A protein surface that mixes oily and charged side chains poses a chemical problem: a binder must shield the oily ones from water without burying charges unpartnered. Here a nanobody faces such a surface on the anaphase-promoting complex subunit 2 C-terminal domain-containing protein from Thermaceae.

Target: MDREAWVMRAVEALRFATFKDIQRYLDEEGEPFSKKELEDTLKALVAKGLLEEKEGTYRLARKKGSAEALKKLFGD

Starting nanobody: EVQLLESGGGEVQPGGSLRLSCAASGFTVRTFLMSWYRQAPGKQREWVSYILLPSLPGYAESVKGRFTISRDNAKNTLYLQMSSLRAEDTAVYYCAKIDLSGATRPGSDAAAVWGQGTLVTVKP

Here is the predicted structure of the unmutated complex.
Amino acid sequence: MDREAWVMRAVEALRFATFKDIQRYLDEEGEPFSKKELEDTLKALVAKGLLEEKEGTYRLARKKGSAEALKKLFGD
Amino acid sequence: EVQLLESGGGEVQPGGSLRLSCAASGFTVRTFLMSWYRQAPGKQREWVSYILLPSLPGYAESVKGRFTISRDNAKNTLYLQMSSLRAEDTAVYYCAKIDLSGATRPGSDAAAVWGQGTLVTVKP
Repeated sequence: MDREAWVMRAVEALRFATFKDIQRYLDEEGEPFSKKELEDTLKALVAKGLLEEKEGTYRLARKKGSAEALKKLFGD
Repeated sequence: EVQLLESGGGEVQPGGSLRLSCAASGFTVRTFLMSWYRQAPGKQREWVSYILLPSLPGYAESVKGRFTISRDNAKNTLYLQMSSLRAEDTAVYYCAKIDLSGATRPGSDAAAVWGQGTLVTVKP
């Protein structure tokens, strides 16, 4: 299971999503995360620059920022 | 069993087009970071393109504007539409399932599952 890919999909679908919004989305898709799993996954995605967090709400990093973050994982 | 099967390769004239397909089984392409790589004879495998979300594809600079990655979730299939092909695009093309959680550094292909490849030959 790729937890980070699942959370990215959830945030794309929700656009602006709280922790609980993401958790509910994953539960409804049949891929429930524990609280710790979701916390660690969100932290990792923010650290990679793929998500932005503001006051408990997550969204995809602005299109340019997300694309640059993924390019860094592949080199260019 | 997780499997990837590339097809659609062949010989083409410079400036031509091909569409590569990668049929996936044992997993859902929608839920993974999917990539294309290529390997020319005597060279190291190099990254070509990725797609994680429909809004988030990426391309190596050498193919940007000429190649388009996409997927059809209903068919569980990844595509690479190649156009304006050049001799330097000659390579075996591989699709890959990349575990994003394992991708922690530049050039990472950790936890990747690879297909067996499809040959693209662009005539001189």

All structures and binding changes here are computed predictions, not measurements. Residues are numbered sequentially along each chain, and each step mutates the current lead, the best nanobody so far.

## Step 1: Positions 33, 100 and 108

Problem: The starting design has no reliable pose. Is it worth mutating leucine 33 to asparagine in CDR1, with leucine 100 to tyrosine and serine 108 to asparagine in CDR3?

Solution: Probably not; binding is predicted to fall. The pose remains uncertain, so contacts cannot say why.

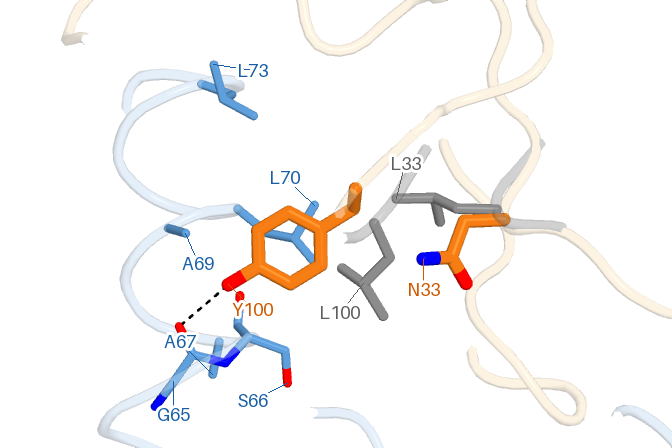
Leucine 100 to tyrosine and leucine 33 to asparagine are overlaid near target Leu70 and Leu73, with old side chains gray, new ones orange and target residues blue. Throughout, dashed lines are the polar contacts of just the one model drawn; the text counts only contacts that most of the models share.

## Step 2: Positions 53 and 108

Problem: Is it bad news to change leucine 53 to lysine in CDR2 and serine 108 to tyrosine?

Solution: Yes, predicted binding weakens, again with no dependable structure to explain it.

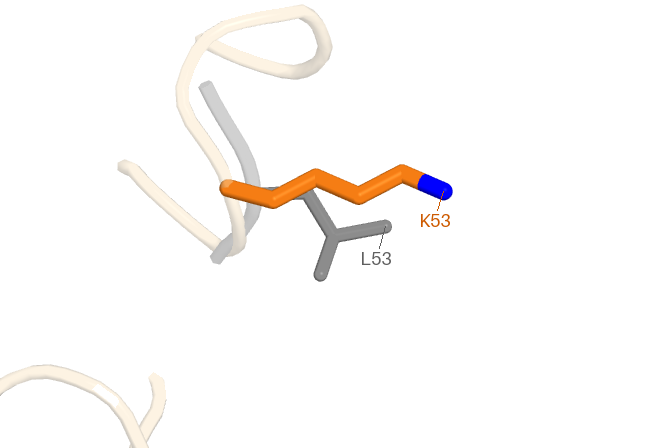
Leucine 53 to lysine is overlaid, with no target residue near enough to draw.

## Step 3: Positions 54 and 100

Problem: Does the nanobody bind better with proline 54 to threonine in CDR2 and leucine 100 to tyrosine?

Solution: No, it is predicted to bind worse, and its placement stays unresolved.

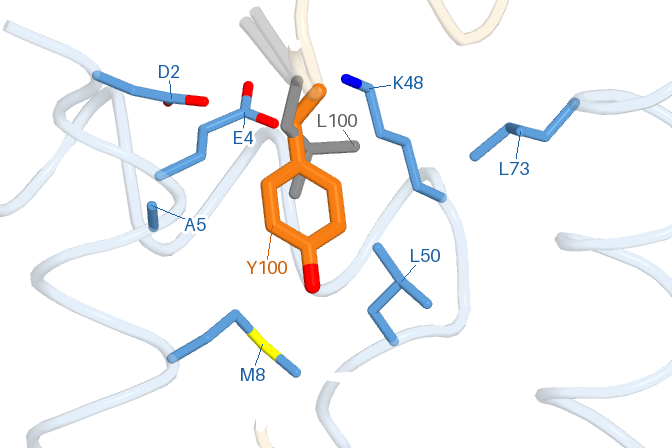
Leucine 100 to tyrosine appears near target Asp2, Glu4 and Lys48.

## Step 4: Positions 32 and 57

Problem: What happens with phenylalanine 32 to tyrosine in CDR1 and proline 57 to isoleucine in CDR2?

Solution: Predicted binding rises greatly, and this becomes the current lead. A credible pose emerges, with Tyr32 against target Asp2 and Ile57 making no lasting contact. The added hydroxyl may suit that polar spot, or losing proline may free CDR2; the effects cannot be separated.

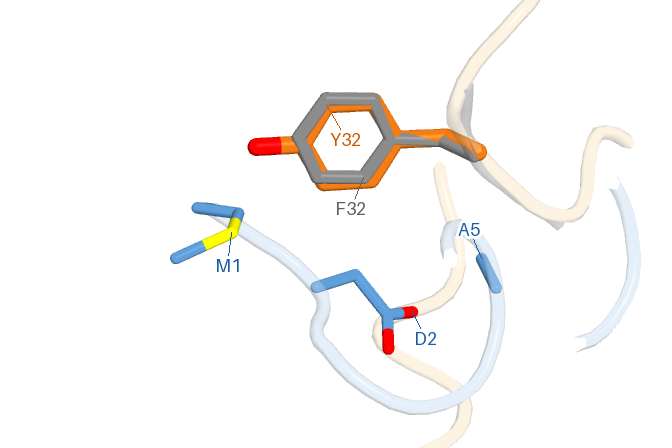
Phenylalanine 32 to tyrosine appears beside target Met1, Asp2 and Ala5.

## Step 5: Positions 98, 100 and 101

Problem: In CDR3, Ile98 touches target Phe74, Leu100 makes backbone hydrogen bonds to target Asp2 and Lys48, and Ser101 bonds to target Asp2, Arg3 and Glu4. Are isoleucine 98 to threonine, leucine 100 to methionine and serine 101 to tyrosine worthwhile?

Solution: Probably not; predicted binding drops sharply, and the pose becomes uncertain. Tyrosine may be too bulky for serine's niche, and threonine too polar for target Phe74.

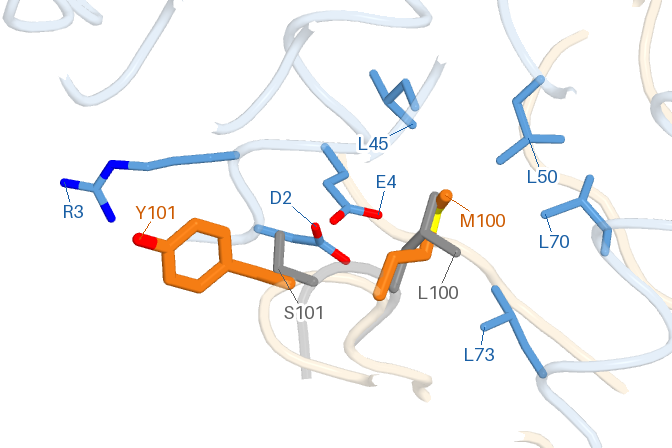
Leucine 100 to methionine and serine 101 to tyrosine appear near target Asp2, Arg3 and Glu4.

## Step 6: Positions 29, 103 and 108

Problem: Ala103 in CDR3 touches target Leu73, while the binder's Val29 and Ser108 lack steady contacts. Are valine 29 to leucine, alanine 103 to leucine and serine 108 to arginine bad news?

Solution: No, a large gain is predicted, and all three join the current lead. Leu103 reaches target Leu73 and Phe74, and its backbone bonds to target Lys48. Elsewhere, binder Leu33 gains target Leu70, though some other contacts lapse. Leu29 and Arg108 find no partner, so fuller hydrophobic cover from Leu103 is a plausible but unproven cause.

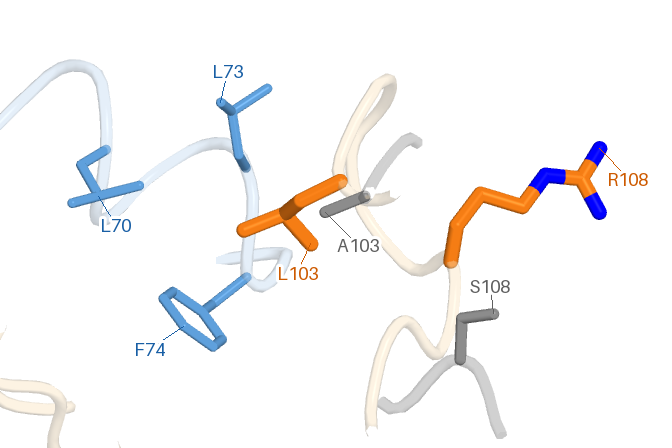
Alanine 103 to leucine and serine 108 to arginine appear with target Leu70, Leu73 and Phe74.

## Step 7: Positions 103 to 105

Problem: Beside Leu103, the binder's Thr104 and Arg105 graze target Leu73. Is binding better with leucine 103 to aspartate, threonine 104 to tyrosine and arginine 105 to phenylalanine?

Solution: No, it is predicted to be worse. Asp103 and Tyr104 disengage, while Phe105 takes over target Leu73 and Phe74. That apparently fails to offset placing a charge by an oily patch.

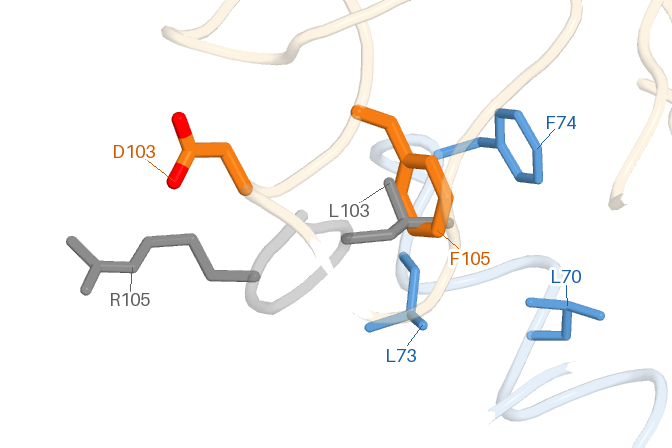
Leucine 103 to aspartate and arginine 105 to phenylalanine are overlaid near target Leu73 and Phe74.

## Step 8: Positions 52 and 53

Problem: In CDR2, Leu52 rests on target Ala5, Met8 and Leu70, and Leu53 on target Met8, Arg9 and Glu12. What follows from leucine 52 to isoleucine and leucine 53 to tyrosine?

Solution: Modelled binding decreases greatly. Ile52 only brushes target Met8, and Tyr53 trades target Arg9 for Leu60. Shape probably matters, since isoleucine is as oily as leucine but branches earlier.

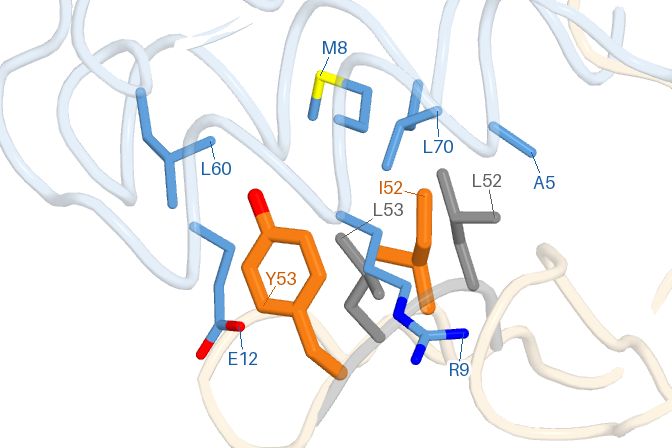
Leucine 53 to tyrosine and leucine 52 to isoleucine appear near target Met8, Glu12 and Leu60.

## Step 9: Positions 28, 53 and 103

Problem: Thr28 in CDR1 has no steady partner, unlike the binder's Leu53 and Leu103. Are threonine 28 to asparagine, leucine 53 to threonine and leucine 103 to serine worth making?

Solution: Probably not; a steep loss is predicted. Thr53 hydrogen-bonds to target Glu12 but leaves Met8 and Arg9, and Ser103 keeps only its backbone bond. New polar contacts seem a poor exchange for leucine packing.

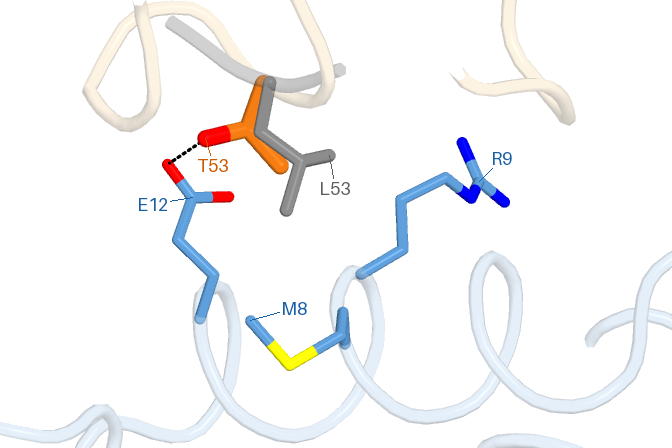
Leucine 53 to threonine appears beside target Met8, Arg9 and Glu12.

## Step 10: Positions 52, 56 and 100

Problem: Binder Leu52 spans target Ala5, Met8 and Leu70; Leu56 meets target Ser66 and Ala67; Leu100 lies against target Glu4 and Leu50. Are leucine 52 to glycine, leucine 56 to glutamate and leucine 100 to valine bad news?

Solution: Yes, predicted binding is much weaker, with no trustworthy pose. Removing so much nonpolar surface is a likely cause.

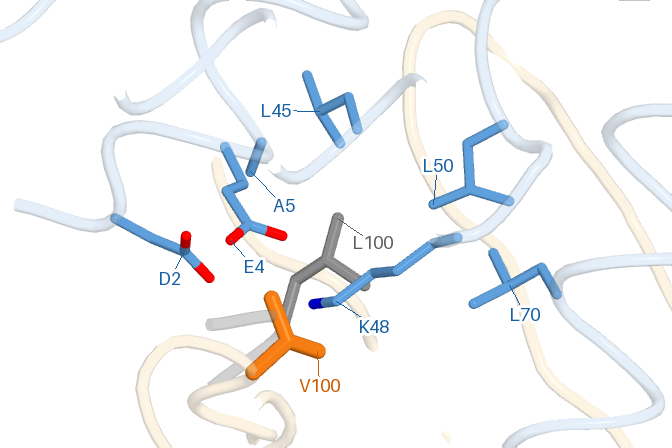
Leucine 100 to valine is laid onto the earlier pose near target Glu4, Lys48 and Leu50.

## Step 11: Positions 50 and 99

Problem: Tyr50 in CDR2 hydrogen-bonds to the backbone of target Ala67 and covers target Leu70, Lys71 and Phe74. Binder Asp99 sits near the like-charged target Asp2. Does binding improve with tyrosine 50 to methionine and aspartate 99 to lysine?

Solution: No, it is predicted to be far worse. Met50 loses target Ala67 and Lys71, and Lys99 merely skims target Met1 and Asp2. Losing tyrosine's ring and hydroxyl probably outweighs any relief from repulsion.

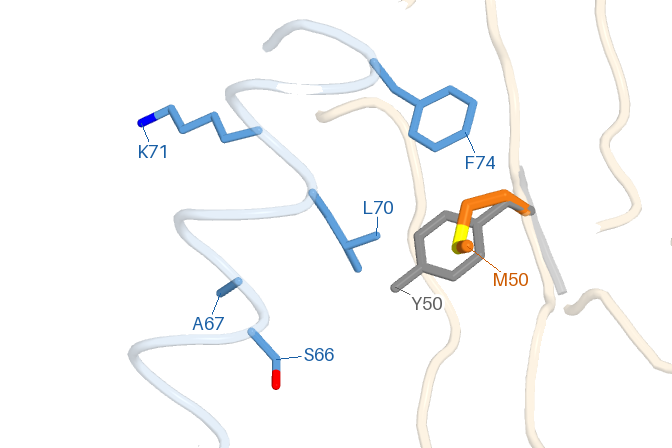
Tyrosine 50 to methionine appears near target Ala67, Lys71 and Phe74.

## Step 12: Positions 33 and 106

Problem: Binder Leu33 contacts target Leu70 and Phe74, and Pro106 in CDR3 grazes target Lys72, Leu73 and Gly75. What happens with leucine 33 to phenylalanine and proline 106 to valine?

Solution: Computed binding falls steeply. Phe33 keeps both partners, but Val106 disengages, and binder Ser35 and Tyr37 lose target Phe74. The larger ring may disturb its neighbours' fit.

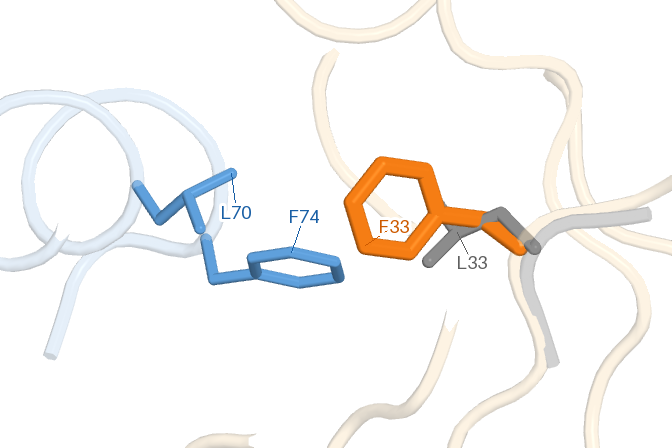
Leucine 33 to phenylalanine appears beside target Leu70 and Phe74.

## Step 13: Positions 103 and 106

Problem: The binder's Leu103 covers target Leu73 and Phe74, with Pro106 at the edge. Are leucine 103 to valine and proline 106 to serine worthwhile?

Solution: Probably not; a large loss is expected. Val103 reaches only target Leu73, and Ser106 holds no contact. Valine seems too short, and proline may have braced the loop.

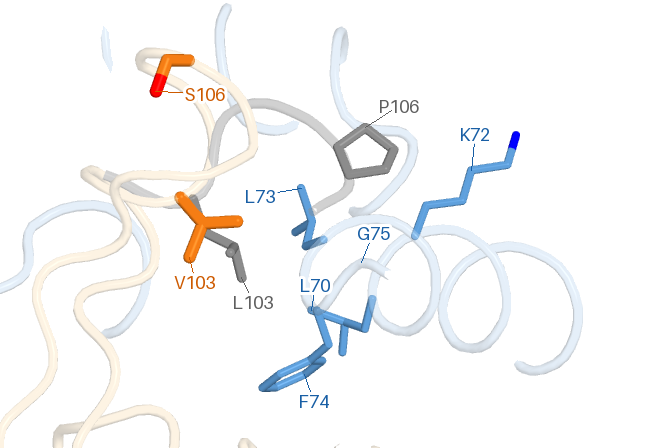
Leucine 103 to valine and proline 106 to serine appear near target Leu73 and Phe74.

## Step 14: Positions 32, 35 and 50

Problem: Binder Tyr32 touches target Asp2, while binder Ser35 and Tyr50 share target Phe74. Are tyrosine 32 to leucine, serine 35 to tyrosine and tyrosine 50 to aspartate bad news?

Solution: Yes, predicted binding plunges and no reliable pose remains. Crowding from Tyr35 and a buried charge at Asp50 could both contribute.

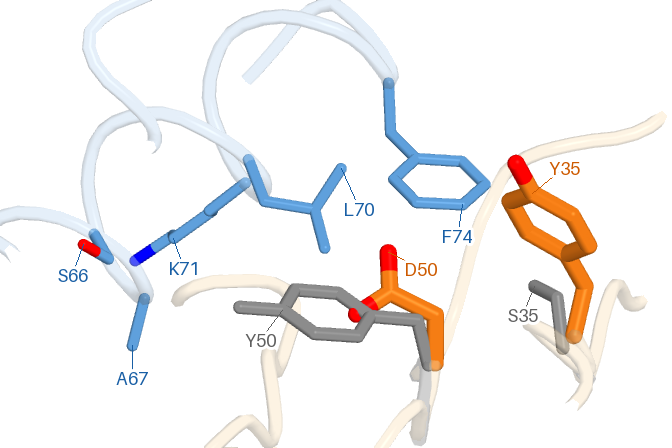
Tyrosine 50 to aspartate and serine 35 to tyrosine are laid onto the earlier pose near target Leu70 and Phe74.

## Step 15: Positions 50, 55 and 98

Problem: Ser55 in CDR2 bonds to target Glu12 through backbone and side chain, and binder Tyr50 and Ile98 touch target Phe74. Is binding better with tyrosine 50 to tryptophan, serine 55 to asparagine and isoleucine 98 to leucine?

Solution: No, the prediction is much worse. Trp50 and Leu98 preserve the packing, but hydrogen bonds to target Ala67, Glu12 and Lys71 disappear, suggesting that packing alone is insufficient.

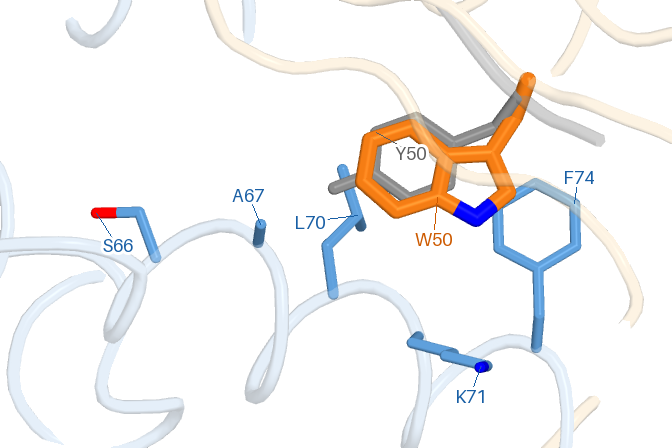
Tyrosine 50 to tryptophan appears near target Ala67, Leu70 and Phe74.

## Step 16: Positions 32, 98 and 100

Problem: Binder Tyr32, Ile98 and Leu100 lie against target Asp2, Phe74 and Leu50, respectively. What follows from tyrosine 32 to valine, isoleucine 98 to tyrosine and leucine 100 to phenylalanine?

Solution: Predicted binding decreases sharply. Val32 disengages, and Phe100 touches more residues but loses the bond to target Lys48. Tyr98 keeps target Phe74 while binder Leu103 loses it, so the rings may displace CDR3.

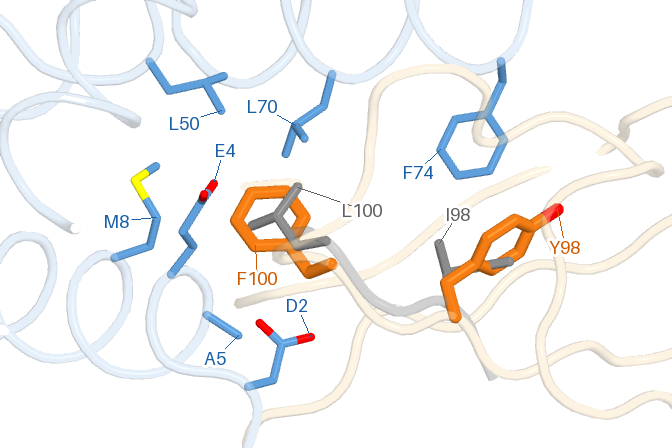
Leucine 100 to phenylalanine and isoleucine 98 to tyrosine appear near target Leu50, Leu70 and Phe74.

## Step 17: Positions 50, 53 and 54

Problem: Binder Tyr50 bonds to target Ala67, Leu53 covers target Met8, and Pro54 brushes target Glu12. Are tyrosine 50 to methionine, leucine 53 to valine and proline 54 to glutamine worth making?

Solution: Probably not; binding is predicted to fall greatly. Gln54 adds a backbone bond to target Glu12, but Met50 again loses target Ala67 and Lys71, and Val53 misses target Met8. Those losses likely dominate.

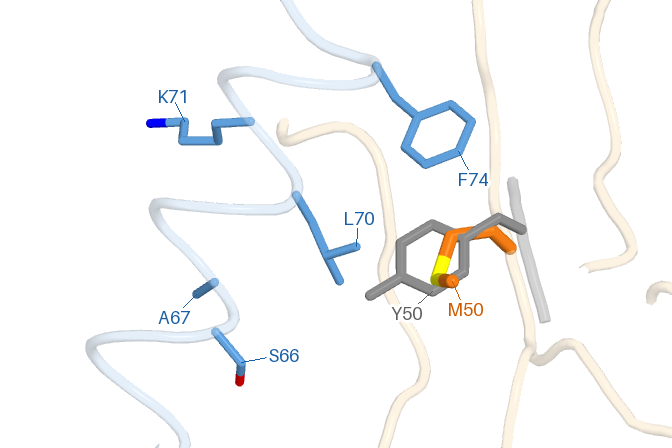
Tyrosine 50 to methionine appears beside target Ala67, Leu70 and Lys71.

## Step 18: Positions 32, 56 and 59

Problem: Binder Tyr32 meets target Asp2, Leu56 meets target Ser66 and Ala67, and Tyr59 makes a backbone bond to target Lys71. Are tyrosine 32 to arginine, leucine 56 to isoleucine and tyrosine 59 to arginine bad news?

Solution: Yes, a large loss is predicted. Arg32 only grazes the target, Ile56 adds target Leu60, and Arg59 keeps its bond. Weaker packing at position 32, or repulsion from target Lys71, may be responsible.

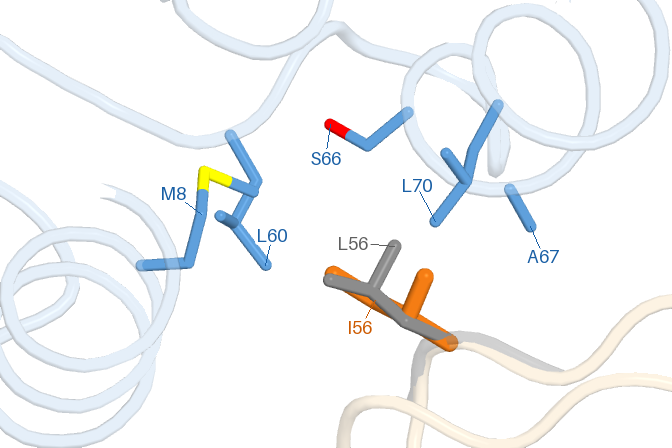
Leucine 56 to isoleucine appears near target Leu60, Ser66 and Ala67.

## The resulting design

The best design carries the mutations of steps 4 and 6, giving Leu29, Tyr32, Ile57, Leu103 and Arg108. It is predicted to bind far better than the start, with a confidently modelled interface.

Final nanobody: EVQLLESGGGEVQPGGSLRLSCAASGFTLRTYLMSWYRQAPGKQREWVSYILLPSLIGYAESVKGRFTISRDNAKNTLYLQMSSLRAEDTAVYYCAKIDLSGLTRPGRDAAAVWGQGTLVTVKP

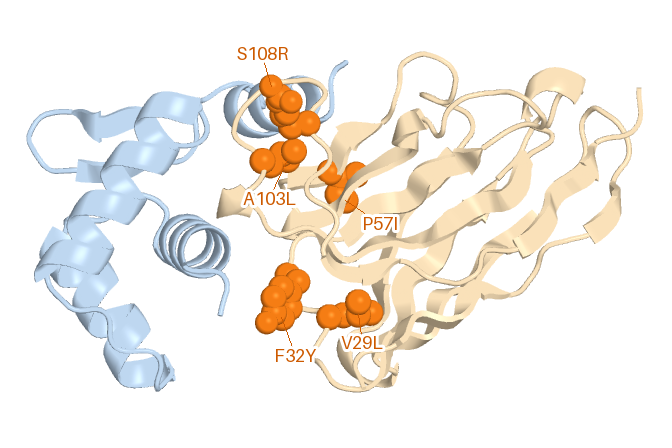
The whole complex shows the target pale blue, the binder pale orange and the mutated side chains as orange spheres.

The predictions favor a fitted hydrophobic cover over target Leu70, Leu73 and Phe74, built from binder Leu33, Tyr50, Ile98 and Leu103, with small Ser35 and framework Tyr37 and Trp47 alongside. They also favor leucines at binder positions 52 and 53 against target Met8, and Tyr32 against target Asp2. Hydrogen bonds surround this packing: binder Tyr50 to target Ala67, Ser55 to target Glu12, and the CDR3 backbone to target Asp2 and Lys48.

Because the mutations come in groups, rules for single positions remain inferences. Still, the predictions argue against shortening the interface leucines or making them polar, replacing Tyr50, and crowding target Phe74 with larger rings.